Editing a minibinder against a TlpA family protein disulfide reductase

The target, a TlpA family protein disulfide reductase from a Chloroflexota bacterium: MSCAARRAASAAVTVLLLTACGAAASSHAAITSSSRPAVTGRTLEGKAVTLASWRGHPVVLVFWGAWCGPCRDEQPRLNAAYARWTAHGVAFLGVDMRDDLGAALTFQRQLHVPYASVADPDVTIAAGYDIPAAPALAFIDAQGRVGDRVLGSLGVMSDAAFDQELSGLLRGS

The starting binder, 65 residues long: RRPRVYFYYGNPEAYFLQFMERLPPPGGDEDELRRFFDEFKRKAPKMDSEDLYRFYRKLKRRFFR

Folding the sequences together gives this model.
């Protein structure tokens, strides 16, 4: 019996994304053009994720943890920002720094977080972006290049300044 | 485009001390790491945000890469 369908399914995790909209060469190029580590890993629910799949879209990386009181305090503002920007083609991805999985999932449910998070149990994603702690933001352009980083996230950044960052990234797209 | 300028939350000392609580267990020279953090605690009140970020990157290069 032929395993062509299984190879297509395994290659579809990789190849169909590469051949369909992913012309994956483009996602690969975006990663290398920034000289920065790509976000690669699994969501808190176990789904594979890579930042390169958002090529063509600005991305807001949100660094957080369930242990982080200020992260909880700002989450409603992040939810509102998501609602303002997702229709404009901006993606949001959380980076959950060295957390208990149960606590992280509870955080997401209680605060109605509308976007996925990648697990960062060894803090290697945060370190690759030079993020020392939570809360923090990193703004990624449509080519995968890292723009500004905001240590303290919305605790030190107004909603107007946040919107200005994203407007700028969309114009550069 | 030049990635730039970051802000830190309220008390910059408290913000960067969170880094210590999230460090992996030190695998190597624990005494050197301790001296580094003692230096940080002494100097941090006089550091601006750029100084603190530079110090963090120096610490990261020494102990976590």
């Amino acid at each position: 019996m032929s395993c062509a369908a299984r190879r297509a399914a395994s290659a579809a995790v990789t190849v169909l994304l590469l051949t369909a909209c992913g012309a994956a060469a483009s996602s690969h190029a975006a990663i290398t053009s920034s000289s920065r580590p790509a976000v690669t890993g699994r969501t808190l629910e176990g789904k594979a994720v890579t930042l390169a799949s958002w090529r063509g879209h600005p991305v807001v990386l949100v660094f957080w943890g369930a242990w982080c009181g200020p992260c909880r305090d700002e989450q409603p503002r992040l939810n509102a920002a998501y609602a303002r920007w997702t229709a404009h083609g901006v993606a949001f991805l959380g980076v959950d720094m060295r957390d208990d999985l149960g606590a992280a999932l509870t955080f997401q449910r209680q605060l109605h977080v509308p976007y996925a998070s990648v697990a960062d149990p060894d803090v290697t994603i945060a370190a690759g972006y030079d993020i020392p702690a939570a809360p923090a933001l990193a703004f990624i352009d449509a080519q995968g290049r890292v723009g500004d980083r905001v240590l303290g996230s919305l605790g030190v950044m107004s909603d107007a300044a946040f919107d200005q960052e994203l407007s700028g990234l969309l114009r550069g797209s | 485009r030049r990635p730039r300028v970051y802000f830190y939350y309220g008390n910059p000392e408290a913000y960067f001390l969170q880094f210590m609580e999230r460090l992996p267990p030190p695998g190597g020279d624990e005494d050197e790491l301790r001296r580094f953090f003692d230096e940080f605690k002494r100097k941090a009140p006089k550091m601006d945000s750029e100084d603190l970020y530079r110090f963090y990157r120096k610490l990261k290069r020494r102990f976590f890469r």

The site considered here includes the target's strand from G147 to L151, its loop from D130 to P135, and nearby residues such as W67, R98, V123 and A127. Every structure, gain and loss described below is a computational estimate, not a measurement. Edits are always made in the binder, and each trial is compared with the current lead, the best design so far. At first that is the starting binder, which the model cannot place reliably on the target.

Trial 1 makes Y8->T/Y53->W/Y56->W, and the variant is predicted to be a worse binder than the current lead. It shrinks a side chain in the binder's first strand and enlarges two in its third helix. Neither design has a dependable pose, so contacts cannot explain the decline, and the edits are dropped.

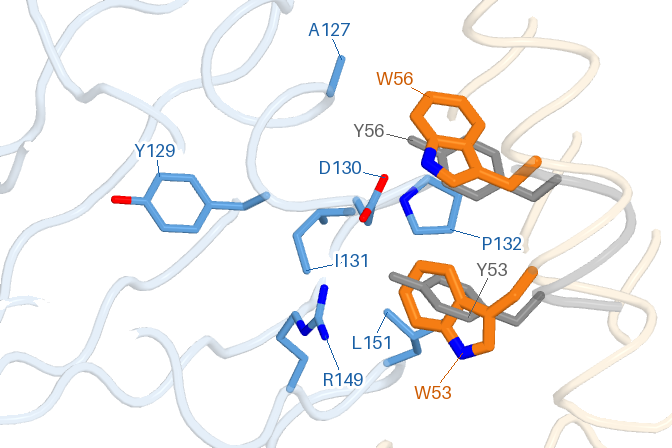
Y56->W and Y53->W near target D130, I131 and P132, with old side chains in gray, new ones in orange and target residues in blue. Throughout, dashed lines are the polar contacts of just the one model drawn; the text follows the consensus of the predictions, so the two can differ.

In trial 2, R4->K/G10->E/E50->R/R57->Q, taken as a set, appears in the model to favor binding strongly. A well-defined complex emerges, with K4 in the binder's first strand making backbone hydrogen bonds to target D148 and R149. E10 in a loop and R50 in the third helix find no lasting partner, while Q57 in that helix only grazes target D130. Arginine could offer the same backbone bonds as lysine, so the contacts leave the gain unexplained. All four edits pass into the current lead.

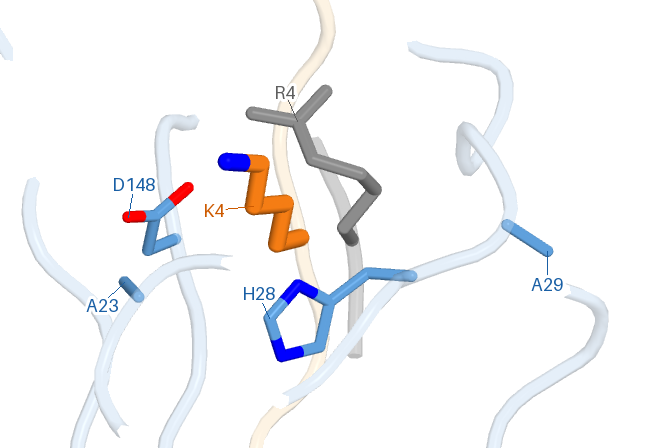
R4->K with target D148, A23, H28 and A29, the designs superimposed.

Trial 3, R1->M/R22->Y/Y56->W, is worth a look because it is predicted to impair binding severely. In the current lead, binder R1 forms a salt bridge with target D148, first-helix R22 rests on target W67, and Y56 lies along target D130 to P132, hydrogen bonding to the I131 backbone. The variant has no reliable pose and is discarded. Methionine cannot keep the salt bridge, which may contribute.

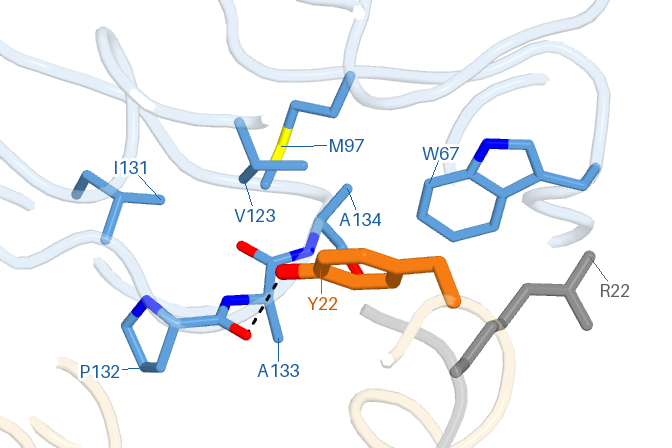
R22->Y near target W67, M97 and A133.

Trial 4 makes V5->G/F19->V/Y53->W, giving a much worse predicted binder than the current lead. Binder V5 sits against target R149 and L151, first-helix F19 against P132, and Y53 against D130 and L151. The variant loses that placement and is not kept. Glycine removes a side chain and makes a strand more flexible, a plausible cost here.

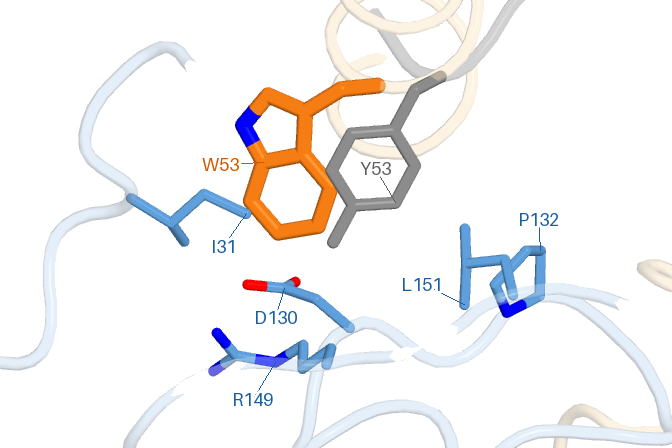
Y53->W near target D130, P132 and L151, the designs superimposed.

In trial 5, R2->M/K4->Q/F7->Y/F16->R appears, by computation, to disfavor binding strongly. Binder R2 only brushes target D148, but K4 pairs with the target strand, F7 covers target L151, and first-helix F16 covers target P132. No dependable complex remains. Adding polar groups beside those nonpolar residues may be costly, and the current lead stands.

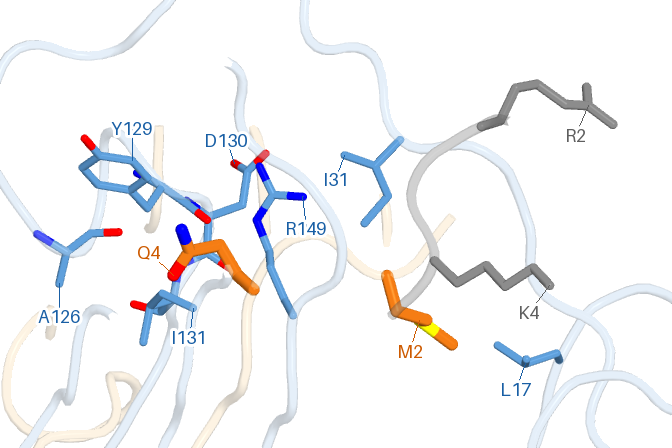
K4->Q and R2->M with target D130, I131 and R149, the designs superimposed.

Trial 6 offers F7->K/F16->I/P24->W/R50->W, which sharply weakens predicted binding. Binder R50 has no stable contact to lose, but lysine brings a charge to where F7 meets target L151, and F16 gives up its ring beside target P132. Replacing P24, whose backbone bonds to target R98, may also loosen its loop. The pose becomes uncertain, and the edits are rejected.

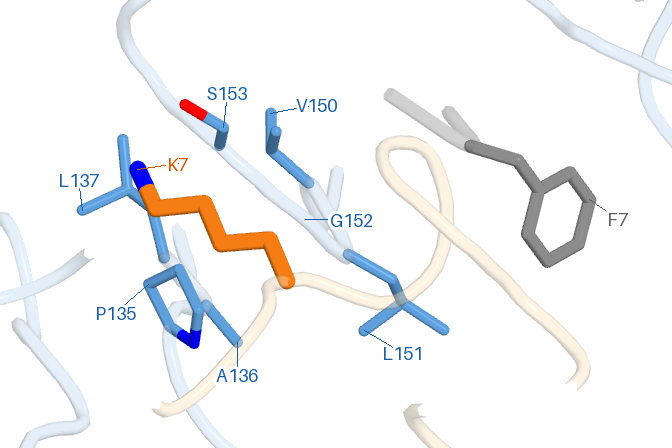
F7->K near target V150, L151 and G152, the designs superimposed.

Trial 7 makes R2->I/K4->H/F19->L, and the variant is expected to bind far less well than the current lead. It removes two positive charges near target D148 and an aromatic ring beside target P132. Weaker attraction or poorer packing could explain why it no longer docks convincingly. It is set aside.

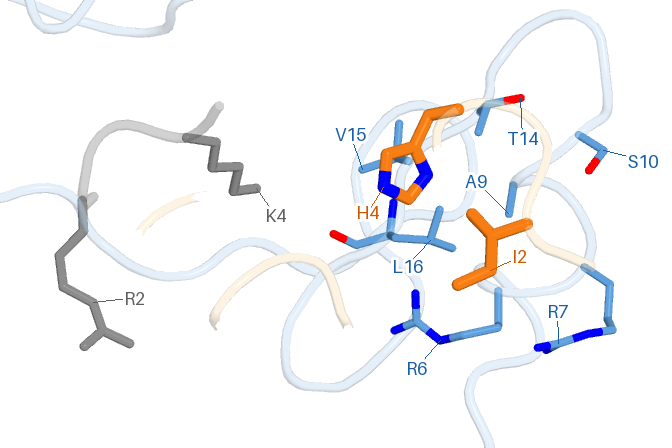
K4->H and R2->I with target R6, R7 and T14, the designs superimposed.

In trial 8, Y6->E/Y9->F/Y53->R appears to work strongly against predicted binding. Binder Y6 lies over target D148 and V150 while pairing its backbone with R149 and L151, and the loop residue Y9 meets target L151 and G152. Glutamate may be repelled by D148, and arginine removes the ring that Y53 sets against target L151. The variant has no clear pose and is dropped.

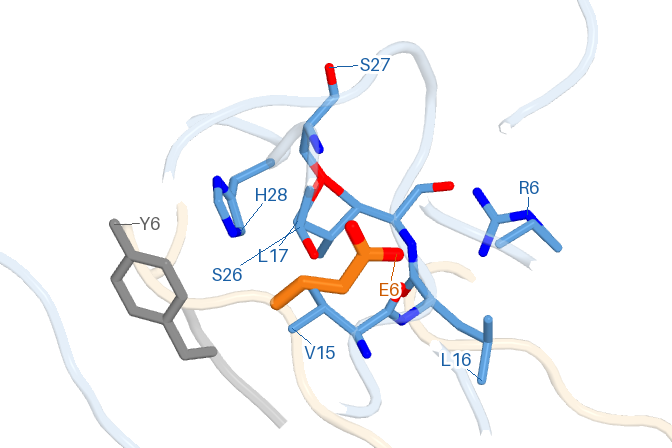
Y6->E with target V15, L16 and L17, the designs superimposed.

Trial 9, P26->R/Y53->W/Y56->W, deserves attention because it improves predicted binding. Binder W53 keeps the tyrosine's hydrogen bond to the target D130 backbone and its packing with D130 and L151, and now reaches P132. W56 gives up the bond to the target I131 backbone but extends its contact to A127. The larger rings plausibly cover this surface more fully. In the binder loop, P26 touched target D122, whereas R26 leans on R98 despite their like charges.

The pose shifts, bringing binder L23 onto target V123 and easing F19 away from target P132. All three edits enter the current lead, with none separately credited. Both tryptophans appeared in earlier losing variants, a reminder that a set's outcome is no verdict on each member.

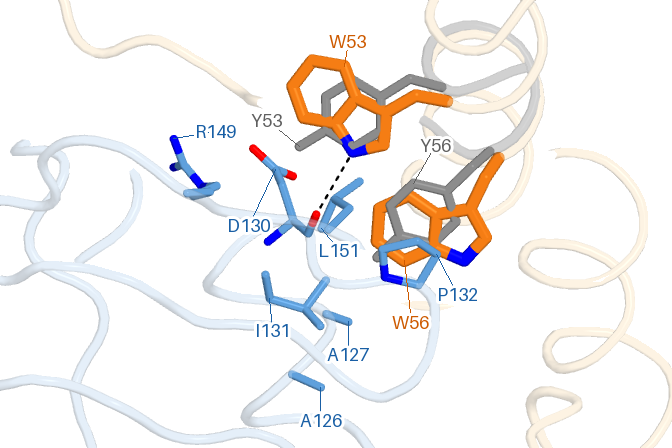
Y56->W and Y53->W with target A127, D130, P132 and L151.

Trial 10 makes F16->M/S49->H/L52->V, producing a far poorer predicted binder than the current lead. Only binder F16 has a steady target partner, P132, so losing its ring is a candidate cause, although the two third-helix edits could disturb the binder's own fold. The model cannot settle on a pose, and nothing is carried forward.

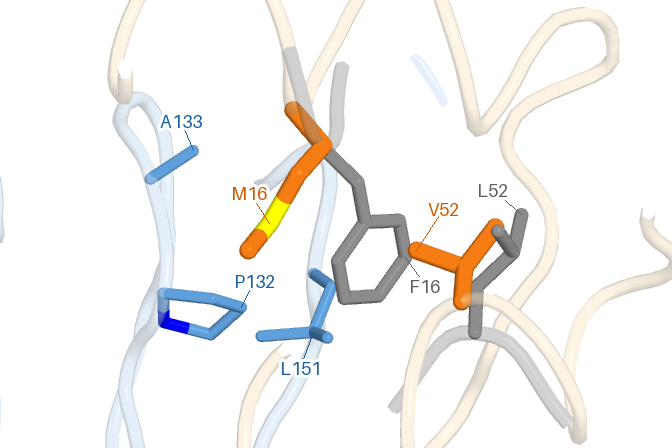
F16->M and L52->V with target P132, A133 and L151.

In trial 11, Y8->D/F16->L/Q18->H/R22->G together appear highly unfavorable for modelled binding. Binder Y8 covers target V150, V156 and M157, a nonpolar patch that should suit aspartate poorly. The first-helix edits also alter F16 beside target P132, Q18 with its bond to the target A134 backbone, and R22 beside target W67. No trustworthy placement survives, so the current lead stays.

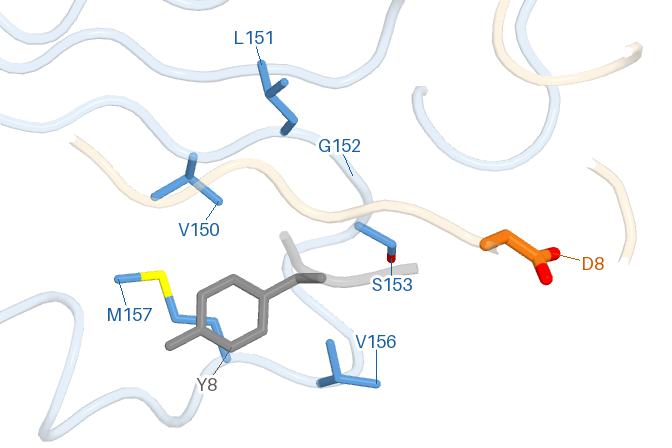
Y8->D near target V150, V156 and M157, the designs superimposed.

Trial 12 brings V5->G/P12->L/S49->H, which greatly reduces predicted binding. This variant docks, but differently. Binder position 5 leaves target R149 and L151 and only skims G155, while R1, P3 and K4 lose their contacts with target G147 and D148. Position 12 stays out of steady contact. New contacts form, including binder H49 with target V150, F19 with V123 and L52 with V156, but they apparently cannot make up for the displaced strand. The edits are discarded.

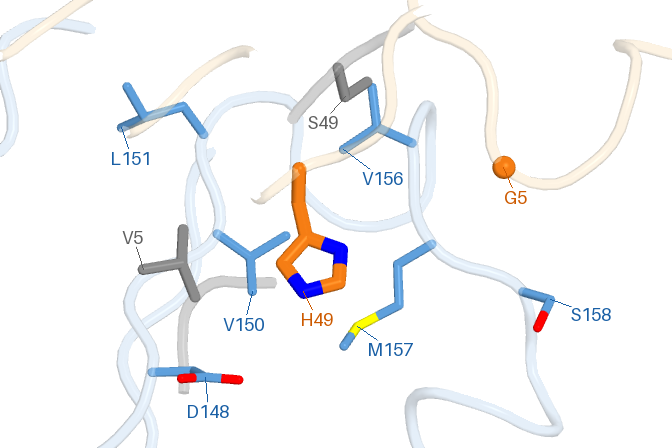
V5->G and S49->H with target D148, V150, L151 and V156, the designs superimposed.

Trial 13 makes K4->R/F7->L/F64->L, and the variant is computed to be a much weaker binder than the current lead. It restores the original arginine and removes rings from binder F7, beside target L151, and F64, which lies near the binder's end against target V123, T124 and A127. The pose is no longer reliable. Since packing changes too, this rejected set does not show that K4 caused the earlier gain.

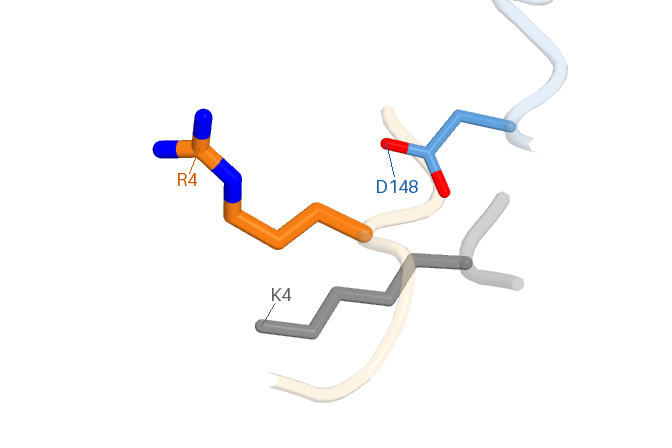
K4->R beside target D148, the designs superimposed.

In trial 14, V5->L/Y8->F/R22->K/F64->H appears to lower predicted binding steeply. The first three edits are conservative, yet they reshape contacts with target L151, V150 and W67 respectively, while histidine puts a smaller, more polar ring beside target V123. The variant lacks a credible pose and is dropped, with no single cause evident.

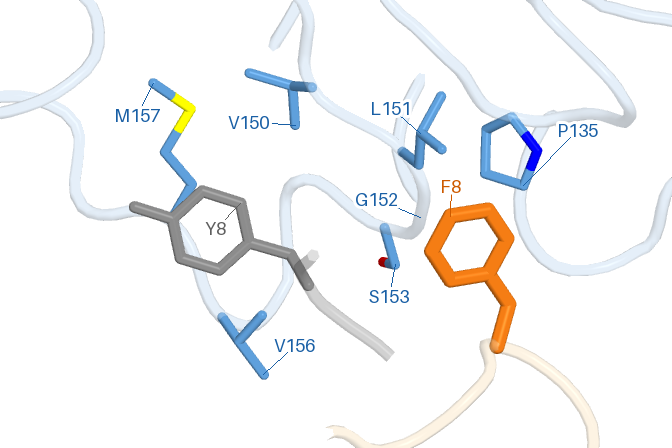
Y8->F near target V150, V156 and M157, the designs superimposed.

Trial 15, P3->A/V5->G/P24->V/F64->L, merits a look because it badly impairs modelled binding. Binder P3 touches target G147, and P24 bonds through its backbone to target R98. Removing both prolines and adding glycine probably makes the binder more flexible, while leucine offers target V123 and A127 less surface than F64 does. Docking becomes uncertain, and the current lead is unchanged.

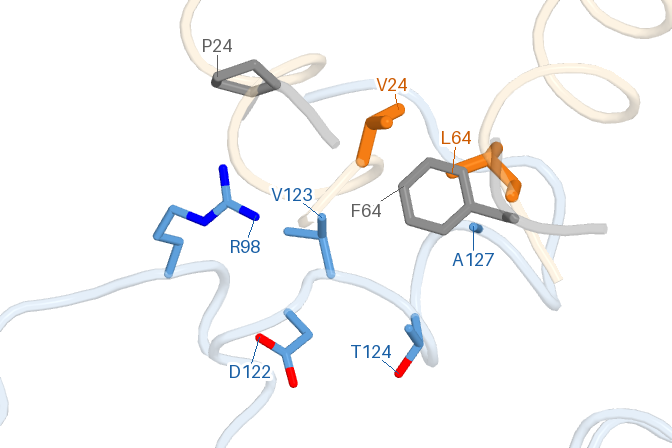
F64->L and P24->V with target R98, V123 and A127, the designs superimposed.

Trial 16 makes R1->P/F19->Y/L23->Y, yielding a far worse predicted binder than the current lead. Proline forfeits the salt bridge to target D148. Binder F19 now has little contact with target P132, but L23 nestles among target W67, M97, V123 and A133, where tyrosine may be too bulky. The variant finds no firm pose and is not kept.

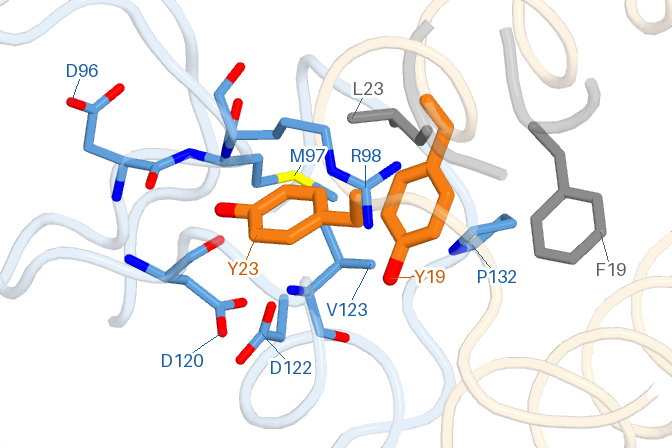
L23->Y and F19->Y with target M97, V123 and P132, the designs superimposed.

In trial 17, R22->L/L23->F/R26->W appears in the model to disfavor binding heavily. Binder L22 keeps contact with target W67 and gains a backbone bond to R98. F23, however, leaves target W67, M97 and A133 to lie against V123, A127 and P132, again suggesting that a ring fits the leucine's niche poorly. W26 has no lasting partner, and the hydrogen bonds from binder P24 to target R98 and binder W53 to target D130 disappear. The edits are dropped.

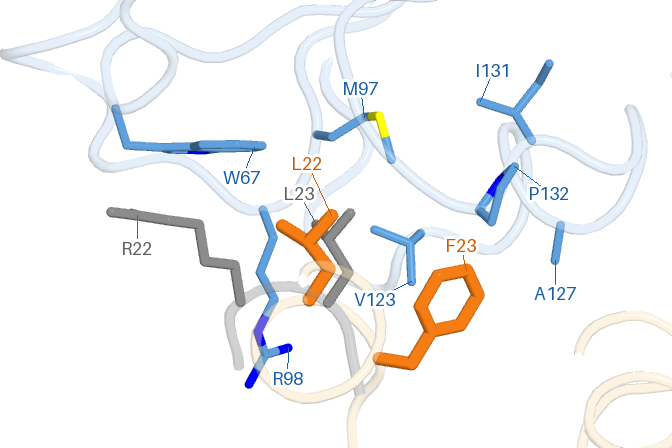
L23->F and R22->L with target W67, M97, V123 and P132, the designs superimposed.

The best design overall comes from trial 9. It carries R4->K/G10->E/P26->R/E50->R/Y53->W/Y56->W/R57->Q, has a confidently modelled interface, and is predicted to bind far better than the starting binder.

Its sequence: RRPKVYFYYENPEAYFLQFMERLPPRGGDEDELRRFFDEFKRKAPKMDSRDLWRFWQKLKRRFFR

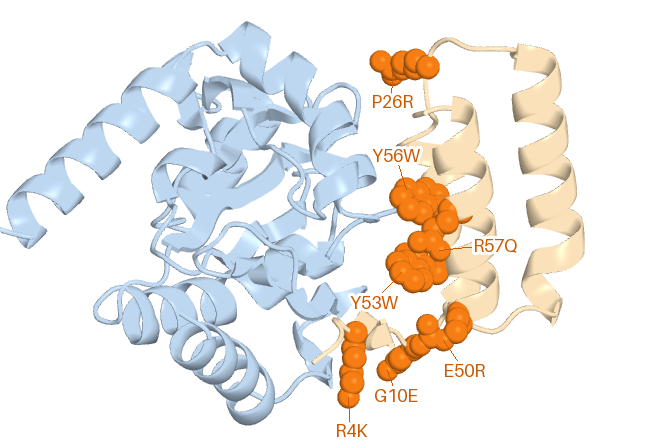
The whole final complex, with the target in pale blue, the binder in pale orange and side chains that differ from the start as orange spheres.

Because edits always come in groups, the preferences of single positions remain inferences. The predictions favor a binder strand that pairs through K4, Y6 and Y8 with the target backbone from D148 to S153. Valine at binder position 5 and aromatics at 6 to 9 cover the surface around target V150 and L151, while R1 supplies a positive charge for target D148.

Along target D130 to P135, the predictions favor broad rings at binder F16, W53 and W56, with Y15 and Q18 hydrogen bonding to the target backbone and K60 forming a salt bridge to D130. Binder F64 covers target V123 to A127, a compact L23 fits beside target W67 and M97, and R22 and P24 meet target W67 and R98.

They argue against glycine or acidic residues in the pairing strand, removing the positive charge at binder position 1, replacing the phenylalanines at 7, 16 and 64, and putting an aromatic ring at 23.